# Substitutions in a minibinder against a Diaporthe protein

The target is a Cyanovirin-N domain-containing protein from Diaporthe.

Target sequence: MSNLIFFLLLFSLAAANLGSYQNFTFSCESIYSFGEEHRNISAVCRRDAVVSHLDLNDCIGNVQGQLVCSNQNYLNTCWDCNFTQLAIHEPAWLECNCDTNDGIDMRVAKNLNDCVGNDDGQLRC

Starting binder sequence: DSKIFEGLDPKSPEARERMIKVIFSDAFVEFMQNALREEQGMEASRDKVIEVVGMLYEANPAQTLDALAEALEELQ

Backbone model:
Amino acid sequence: MSNLIFFLLLFSLAAANLGSYQNFTFSCESIYSFGEEHRNISAVCRRDAVVSHLDLNDCIGNVQGQLVCSNQNYLNTCWDCNFTQLAIHEPAWLECNCDTNDGIDMRVAKNLNDCVGNDDGQLRC
Amino acid sequence: DSKIFEGLDPKSPEARERMIKVIFSDAFVEFMQNALREEQGMEASRDKVIEVVGMLYEANPAQTLDALAEALEELQ
Repeated sequence: MSNLIFFLLLFSLAAANLGSYQNFTFSCESIYSFGEEHRNISAVCRRDAVVSHLDLNDCIGNVQGQLVCSNQNYLNTCWDCNFTQLAIHEPAWLECNCDTNDGIDMRVAKNLNDCVGNDDGQLRC
Repeated sequence: DSKIFEGLDPKSPEARERMIKVIFSDAFVEFMQNALREEQGMEASRDKVIEVVGMLYEANPAQTLDALAEALEELQ
């Protein structure tokens, strides 16, 4: 079996098992953050150049000083946040100081490809 | 240009950059959409093709680049 034929099978299996929004930086361009604490992200995820926006506060929470996907309201207990992407289509990172329940804060980071996907041109989490 | 990955470490930044250029091309995406339809009975959007190929590259770079090279050979 050629490598390509087998790869098409792997593709179909992987596509059938996607259950969460992930890996948006592979299919989105012109990614930037805006707003207070860099909480909003903007990207172009379809060739029709429609810009999509997503508020990361709706996607991410702080659980004992860890940024957790499929959660919310990390900004209630995180601050001094920064957004970085080193090159086009590379992972994008959210980095913040976050409280723990023990009265200690920690500098933590999250790969946003774990939390955010492109659903037919719309950023989603 | 089916040989654009020859001699490269599949995990290297250069290989990744070249892989990204391939999967964003209209010709590759249309080829994959047609091939998926014919071989797997699957309709896949452009975004889905790019995202899933990218995901498979992260899981197995060497295998993915081999498949991309074959696809590019078919396009020539």

All structures and binding outcomes here are computed predictions, not measurements.

1. Would F24->K + E51->Q tighten or loosen the binder's grip on the target? Tighten it greatly, the prediction says. In helix 1, the binder's F24 lies against target F26, S27 and H89, whereas K24 forms a salt bridge with target E29 and a hydrogen bond with H89. In helix 3, Q51 keeps the glutamate's hydrogen bond to target S27, touches N23 and bonds to the backbone of N118, plausibly because an amide can donate hydrogen bonds as well as accept them. Either substitution could be responsible, and both are carried forward.

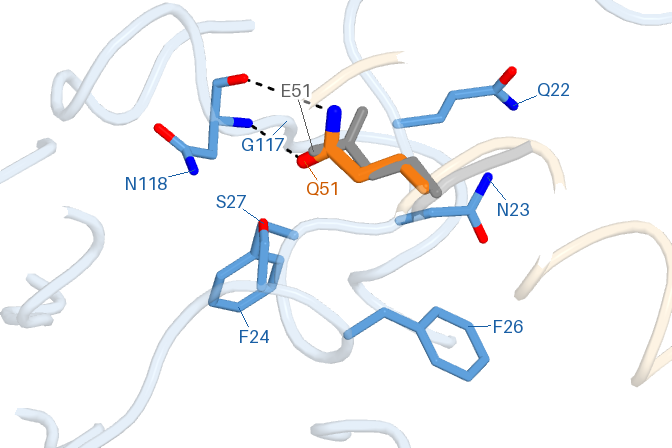
Binder E51->Q near target N23, S27 and N118, with the old side chain gray, the new one orange and target residues blue. Dashes in these pictures mark polar contacts in a single prediction; some don't hold up in repeat predictions, and the text doesn't count them.

2. Does D47->N + L56->Y weaken or strengthen the association with the target? It is predicted to weaken it severely. In the best design so far, binder D47 hydrogen-bonds to target N118 and the backbone of D120, while binder L56 rests on target F7 and F11. The new design cannot be placed reliably on the target, so there are no new contacts to compare. A larger, more polar tyrosine may fit that oily patch poorly, but the aspartate's loss could matter too.

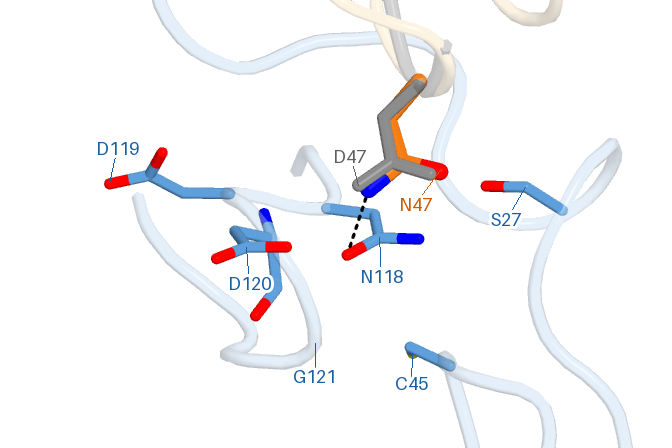
Binder D47->N beside target N118, D119 and D120.

3. How does predicted affinity change with R16->Y + Q51->S? It falls steeply. In helix 1, binder Y16 keeps the arginine's contacts with target F26 and the H89 backbone, but has no charge to pair with E90. Binder S51 still touches target N23, yet seems too short to hydrogen-bond to S27 and the N118 backbone. Polar links disappear at both positions, and either loss could explain the fall.

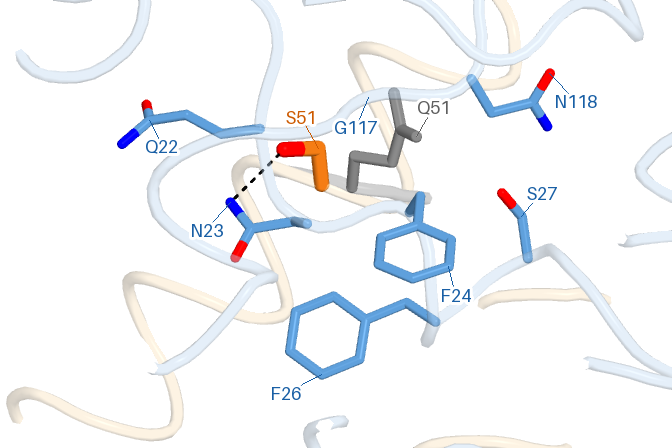
Binder Q51->S with target N23, S27 and N118.

4. Would M32->F + I50->A tighten or loosen the grip? Loosen it, by prediction. Binder F32 in helix 2 meets the same target residues as the methionine: F7, L8 and F11. In helix 3, binder I50 sits against target F26 and S27, which alanine hardly reaches. Lost nonpolar packing is a likely cost, although a rigid ring at binder position 32 may also fit less well than a flexible chain.

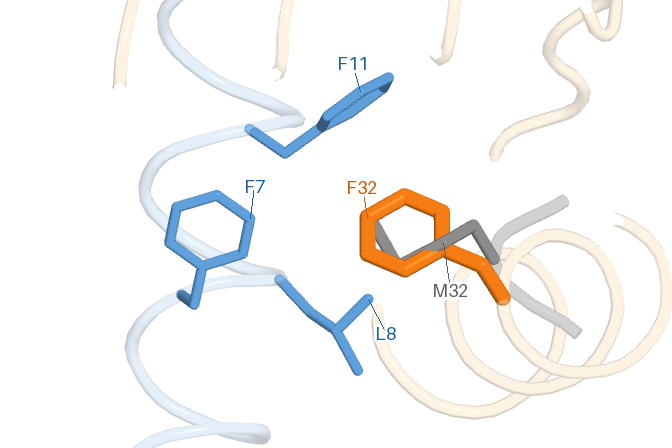
Binder M32->F facing target F7, L8 and F11.

5. Does K24->I + R46->F weaken or strengthen the association? It does neither appreciably, as modelled. Binder I24 gives up the lysine's links to target E29 and H89, and its backbone bonds to target R46. The binder's own R46, in helix 3, lies near the like-charged target R47; its phenylalanine replacement rests against target R46 and R47. New salt bridges join binder D26 to target R46 and binder E30 to target R47. Gains and losses may cancel, and the pair is not kept.

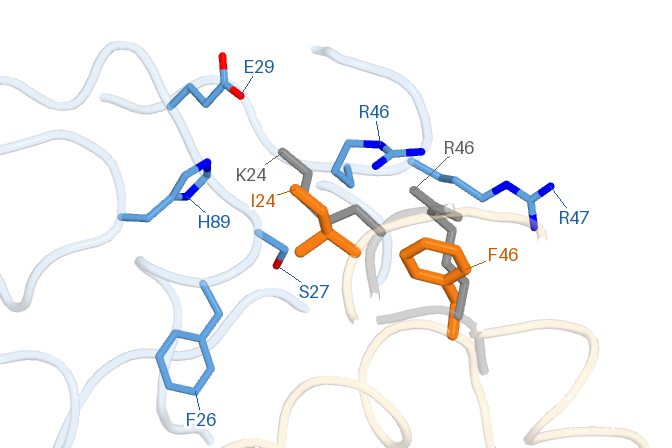
Binder K24->I + R46->F among target E29, R46, R47 and H89.

6. What happens to predicted affinity with I20->W + G54->K? It falls. Binder W20 in helix 1 touches target H89, as the isoleucine does, and binder K54 in helix 3 reaches target F26, which glycine only grazes. However, binder R16 loses its packing against target F26 and E90 and its bond to the H89 backbone. The added bulk at one or both positions may push the arginine aside.

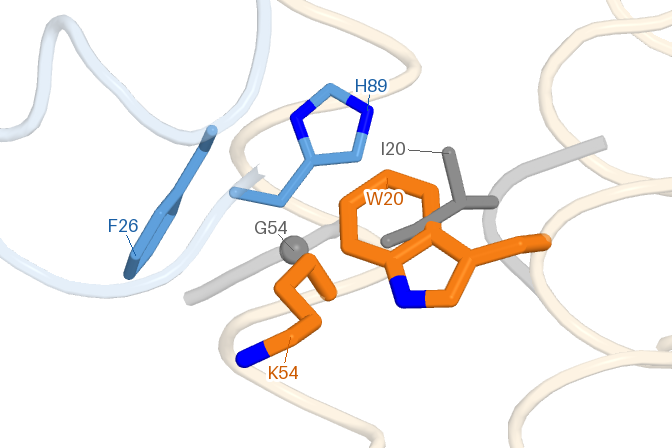
Binder I20->W + G54->K around target F26 and H89.

7. Would K24->E tighten or loosen the grip? The computed grip loosens. Binder E24 still hydrogen-bonds to target H89, but it puts a negative charge beside target E29, where the lysine makes a salt bridge. Because this substitution comes alone, the loss belongs to it, and trading attraction for repulsion is the natural explanation.

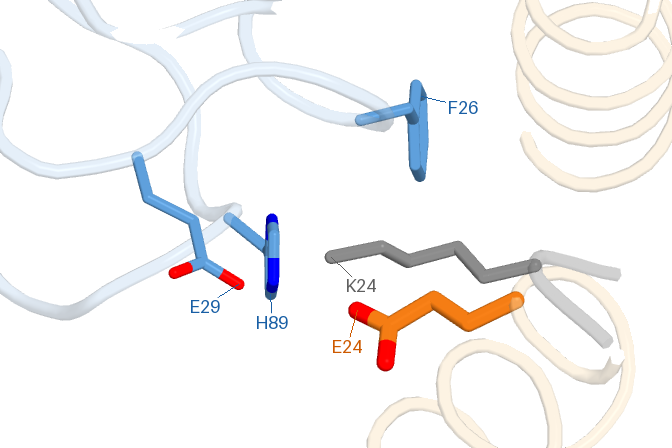
Binder K24->E next to target F26, E29 and H89.

8. Does I20->L + D26->L weaken or strengthen the association? It weakens the predicted association greatly. Binder L20 keeps contact with target H89 and adds F26. In helix 2, binder D26 pairs with target R47, whereas its leucine replacement finds no lasting partner. The missing salt bridge is the more visible suspect, though the altered branching at binder position 20 cannot be cleared.

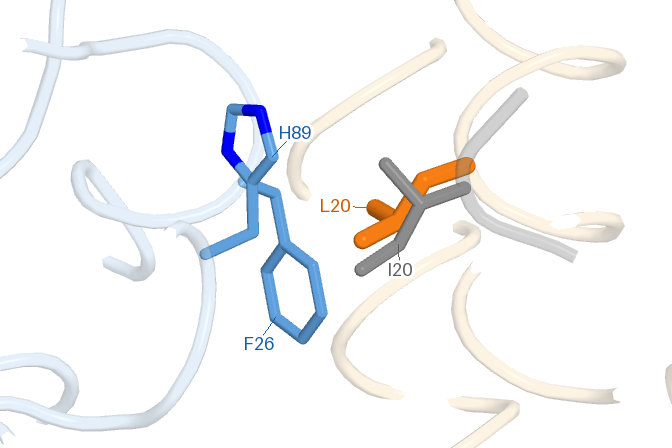
Binder I20->L beside target F26 and H89.

9. How does predicted affinity respond to Q51->M? It drops. Binder M51 settles against target L18 and Y21, abandoning the glutamine's contact with N23 and its hydrogen bonds to S27 and the N118 backbone. The side chains are similar in size, which suggests that this site favors a polar tip and that new oily contacts do not make up for its removal.

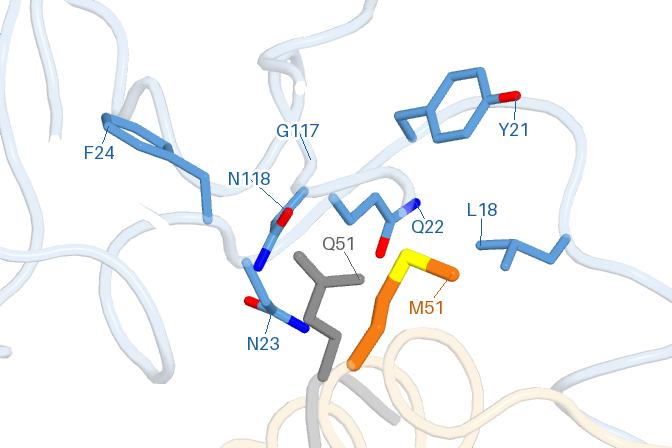
Binder Q51->M among target L18, Y21, N23 and N118.

10. Would R16->K + E70->D tighten or loosen the grip? It is expected to loosen it, even though both charges are preserved. Binder K16 retains the salt bridge with target E90 but loses the bond to the H89 backbone. In helix 4, binder E70 hydrogen-bonds to target S2 and the backbone of N3 and L4, while the shorter D70 bonds only to target N3. Reach and shape appear to matter alongside charge at one or both positions.

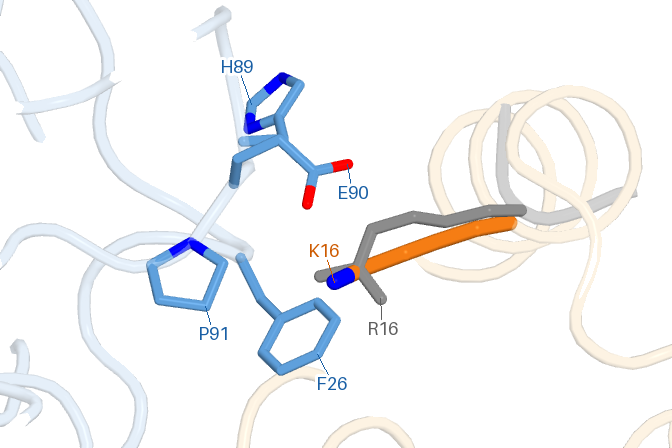
Binder R16->K with target F26, H89 and E90.

11. Does I20->V + K48->Q weaken or strengthen the association? It strengthens it in the prediction, and both substitutions are carried forward. The smaller binder V20 still meets target H89, and binder position 48 in helix 3 only brushes target F11, whether lysine or glutamine. Elsewhere, binder Q51 gains packing against target S27, and binder R16 leaves target F26. These small shifts do not clearly explain the gain.

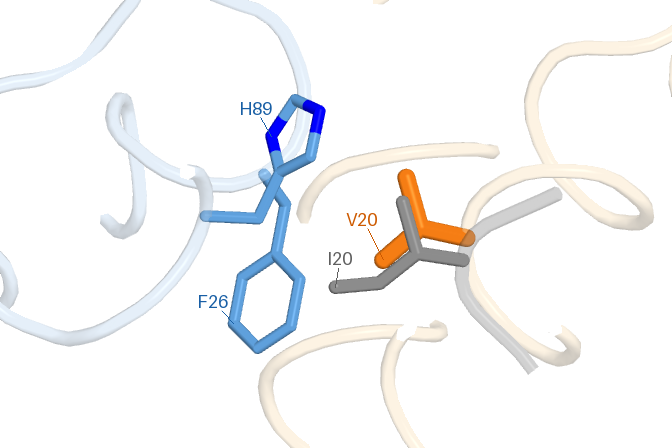
Binder I20->V near target F26 and H89.

12. What change in predicted affinity follows Q48->L + E58->N? It falls sharply. Binder L48 remains at the margin, skimming target F11 and now L18. In helix 3, binder E58 lies against target F26, while the shorter N58 scarcely reaches that ring or target N23. Hydrogen bonds from binder R16 to the target's H89 backbone and from binder Q51 to target S27 also vanish, so part of the cost may be indirect.

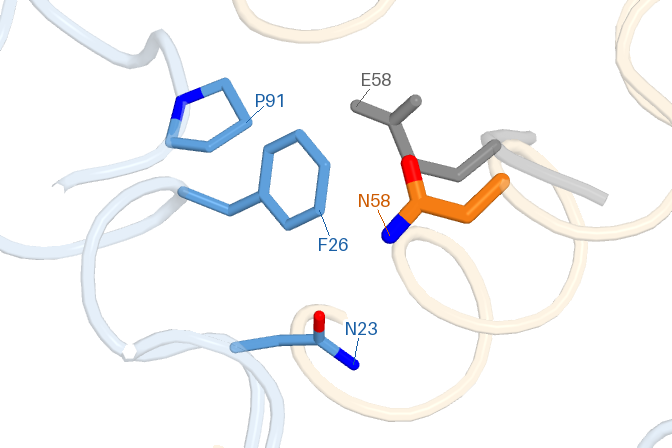
Binder E58->N with target N23, F26 and P91.

13. Would L36->F tighten or loosen the grip? Tighten it, as computed, and the substitution joins the best design so far. In helix 2, binder L36 touches target L8 and F11; the phenylalanine leaves L8 and spans F11, S12, A15 and A16. Binder V49 and V52 also gain contact with target F11 and A15, respectively. The broad ring probably fills the space along this largely nonpolar target helix better, outweighing the packing that binder E39 and Q40 lose around target L8.

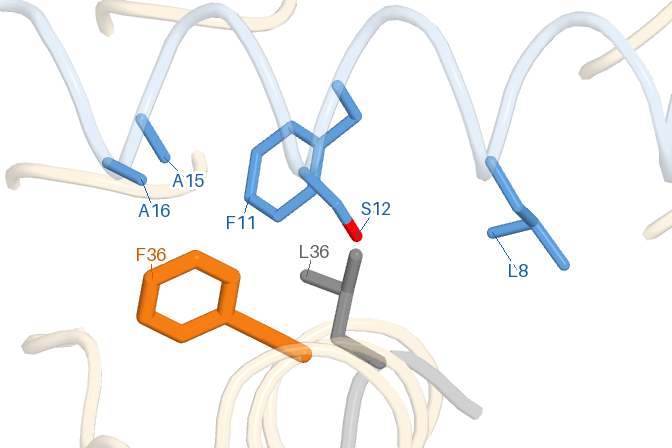
Binder L36->F along target L8, F11, S12, A15 and A16.

14. Does D66->L weaken or strengthen the association? Neither, as far as the prediction can tell. Binder position 66 in helix 4 touches target N3 with either side chain, and the only new contact is between binder V52 and target A14. A polar asparagine presumably offers leucine little oily surface to bury. The aspartate stays.

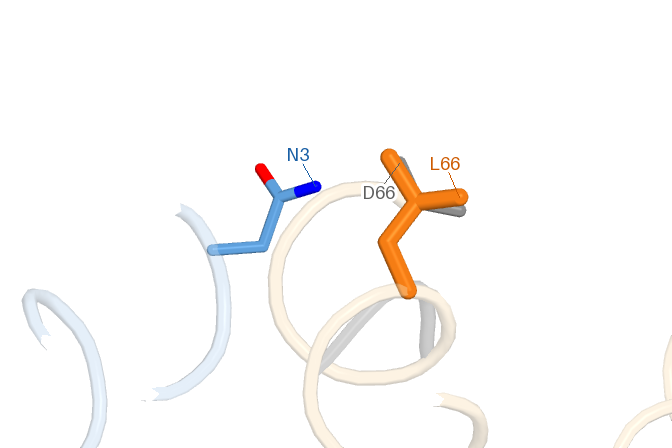
Binder D66->L beside target N3.

15. How does predicted affinity change with E39->L + L56->W? It drops a long way. In helix 2, binder L39 contacts target L8 where the glutamate contacts S12. Binder L56 nestles against target F7, L10 and F11, but tryptophan shifts to F6 and L10, losing F7 and F11. Together with the tyrosine design, this suggests that large rings fit poorly at binder position 56, although neither ring is tested alone.

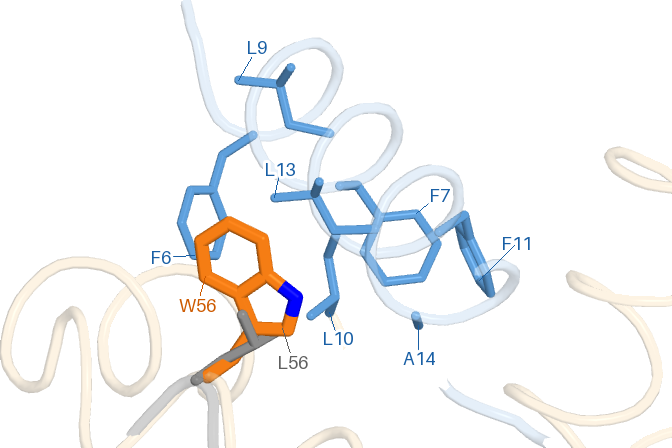
Binder L56->W among target F6, F7, L10 and F11.

16. Would F31->Y + D66->E tighten or loosen the grip? Likely neither, since predicted binding is about the same. Binder F31 in helix 2 rests on target L4 and L8, which the tyrosine only grazes, and binder E66 hardly retains the aspartate's contact with target N3. Binder A67 gains contact with target L4, which may compensate, or the weakened contacts may simply contribute little. Neither substitution is kept.

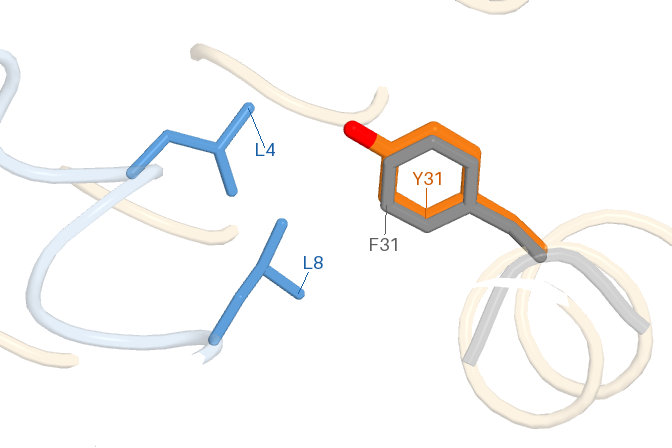
Binder F31->Y near target L4 and L8.

The best design overall is design 13, which carries I20->V + F24->K + L36->F + K48->Q + E51->Q. It has a confidently modelled interface and is predicted to bind far better than the starting binder.

Final binder sequence: DSKIFEGLDPKSPEARERMVKVIKSDAFVEFMQNAFREEQGMEASRDQVIQVVGMLYEANPAQTLDALAEALEELQ

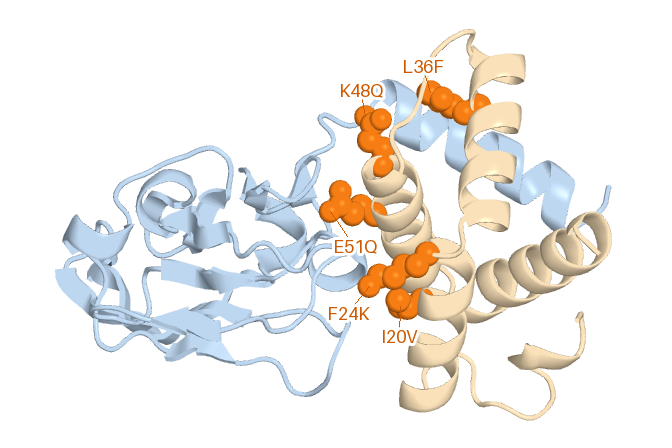
The whole final complex, with the target pale blue, the binder pale orange and the side chains that differ from the start as orange spheres.

What, then, does this target want from a binder? The predictions favor well-fitted nonpolar cover for the target helix bearing L4, F7, L8, F11 and A15. Binder M32, F36, V52, V53 and L56 supply much of it. The clearest evidence is for phenylalanine at binder position 36, while leucine appears safer than a large ring at 56.

Beyond that patch, the predictions favor matched polar groups, notably a hydrogen-bonding glutamine at binder position 51 for target S27 and N118. Lysine at binder position 24 suits target E29, though isoleucine is tolerated when paired with R46->F. Evidence from paired substitutions, which is less certain, supports a compact V20 on the binder and keeping its R16, D26, D47 and E70 for their polar links, with I50 and E58 against target F26. Binder position 66 appears permissive.

The predictions disfavor a negative charge facing target E29 and an oily side chain at binder position 51. More tentatively, they count against added bulk around target F26 and H89, and against shortening side chains that already reach a partner.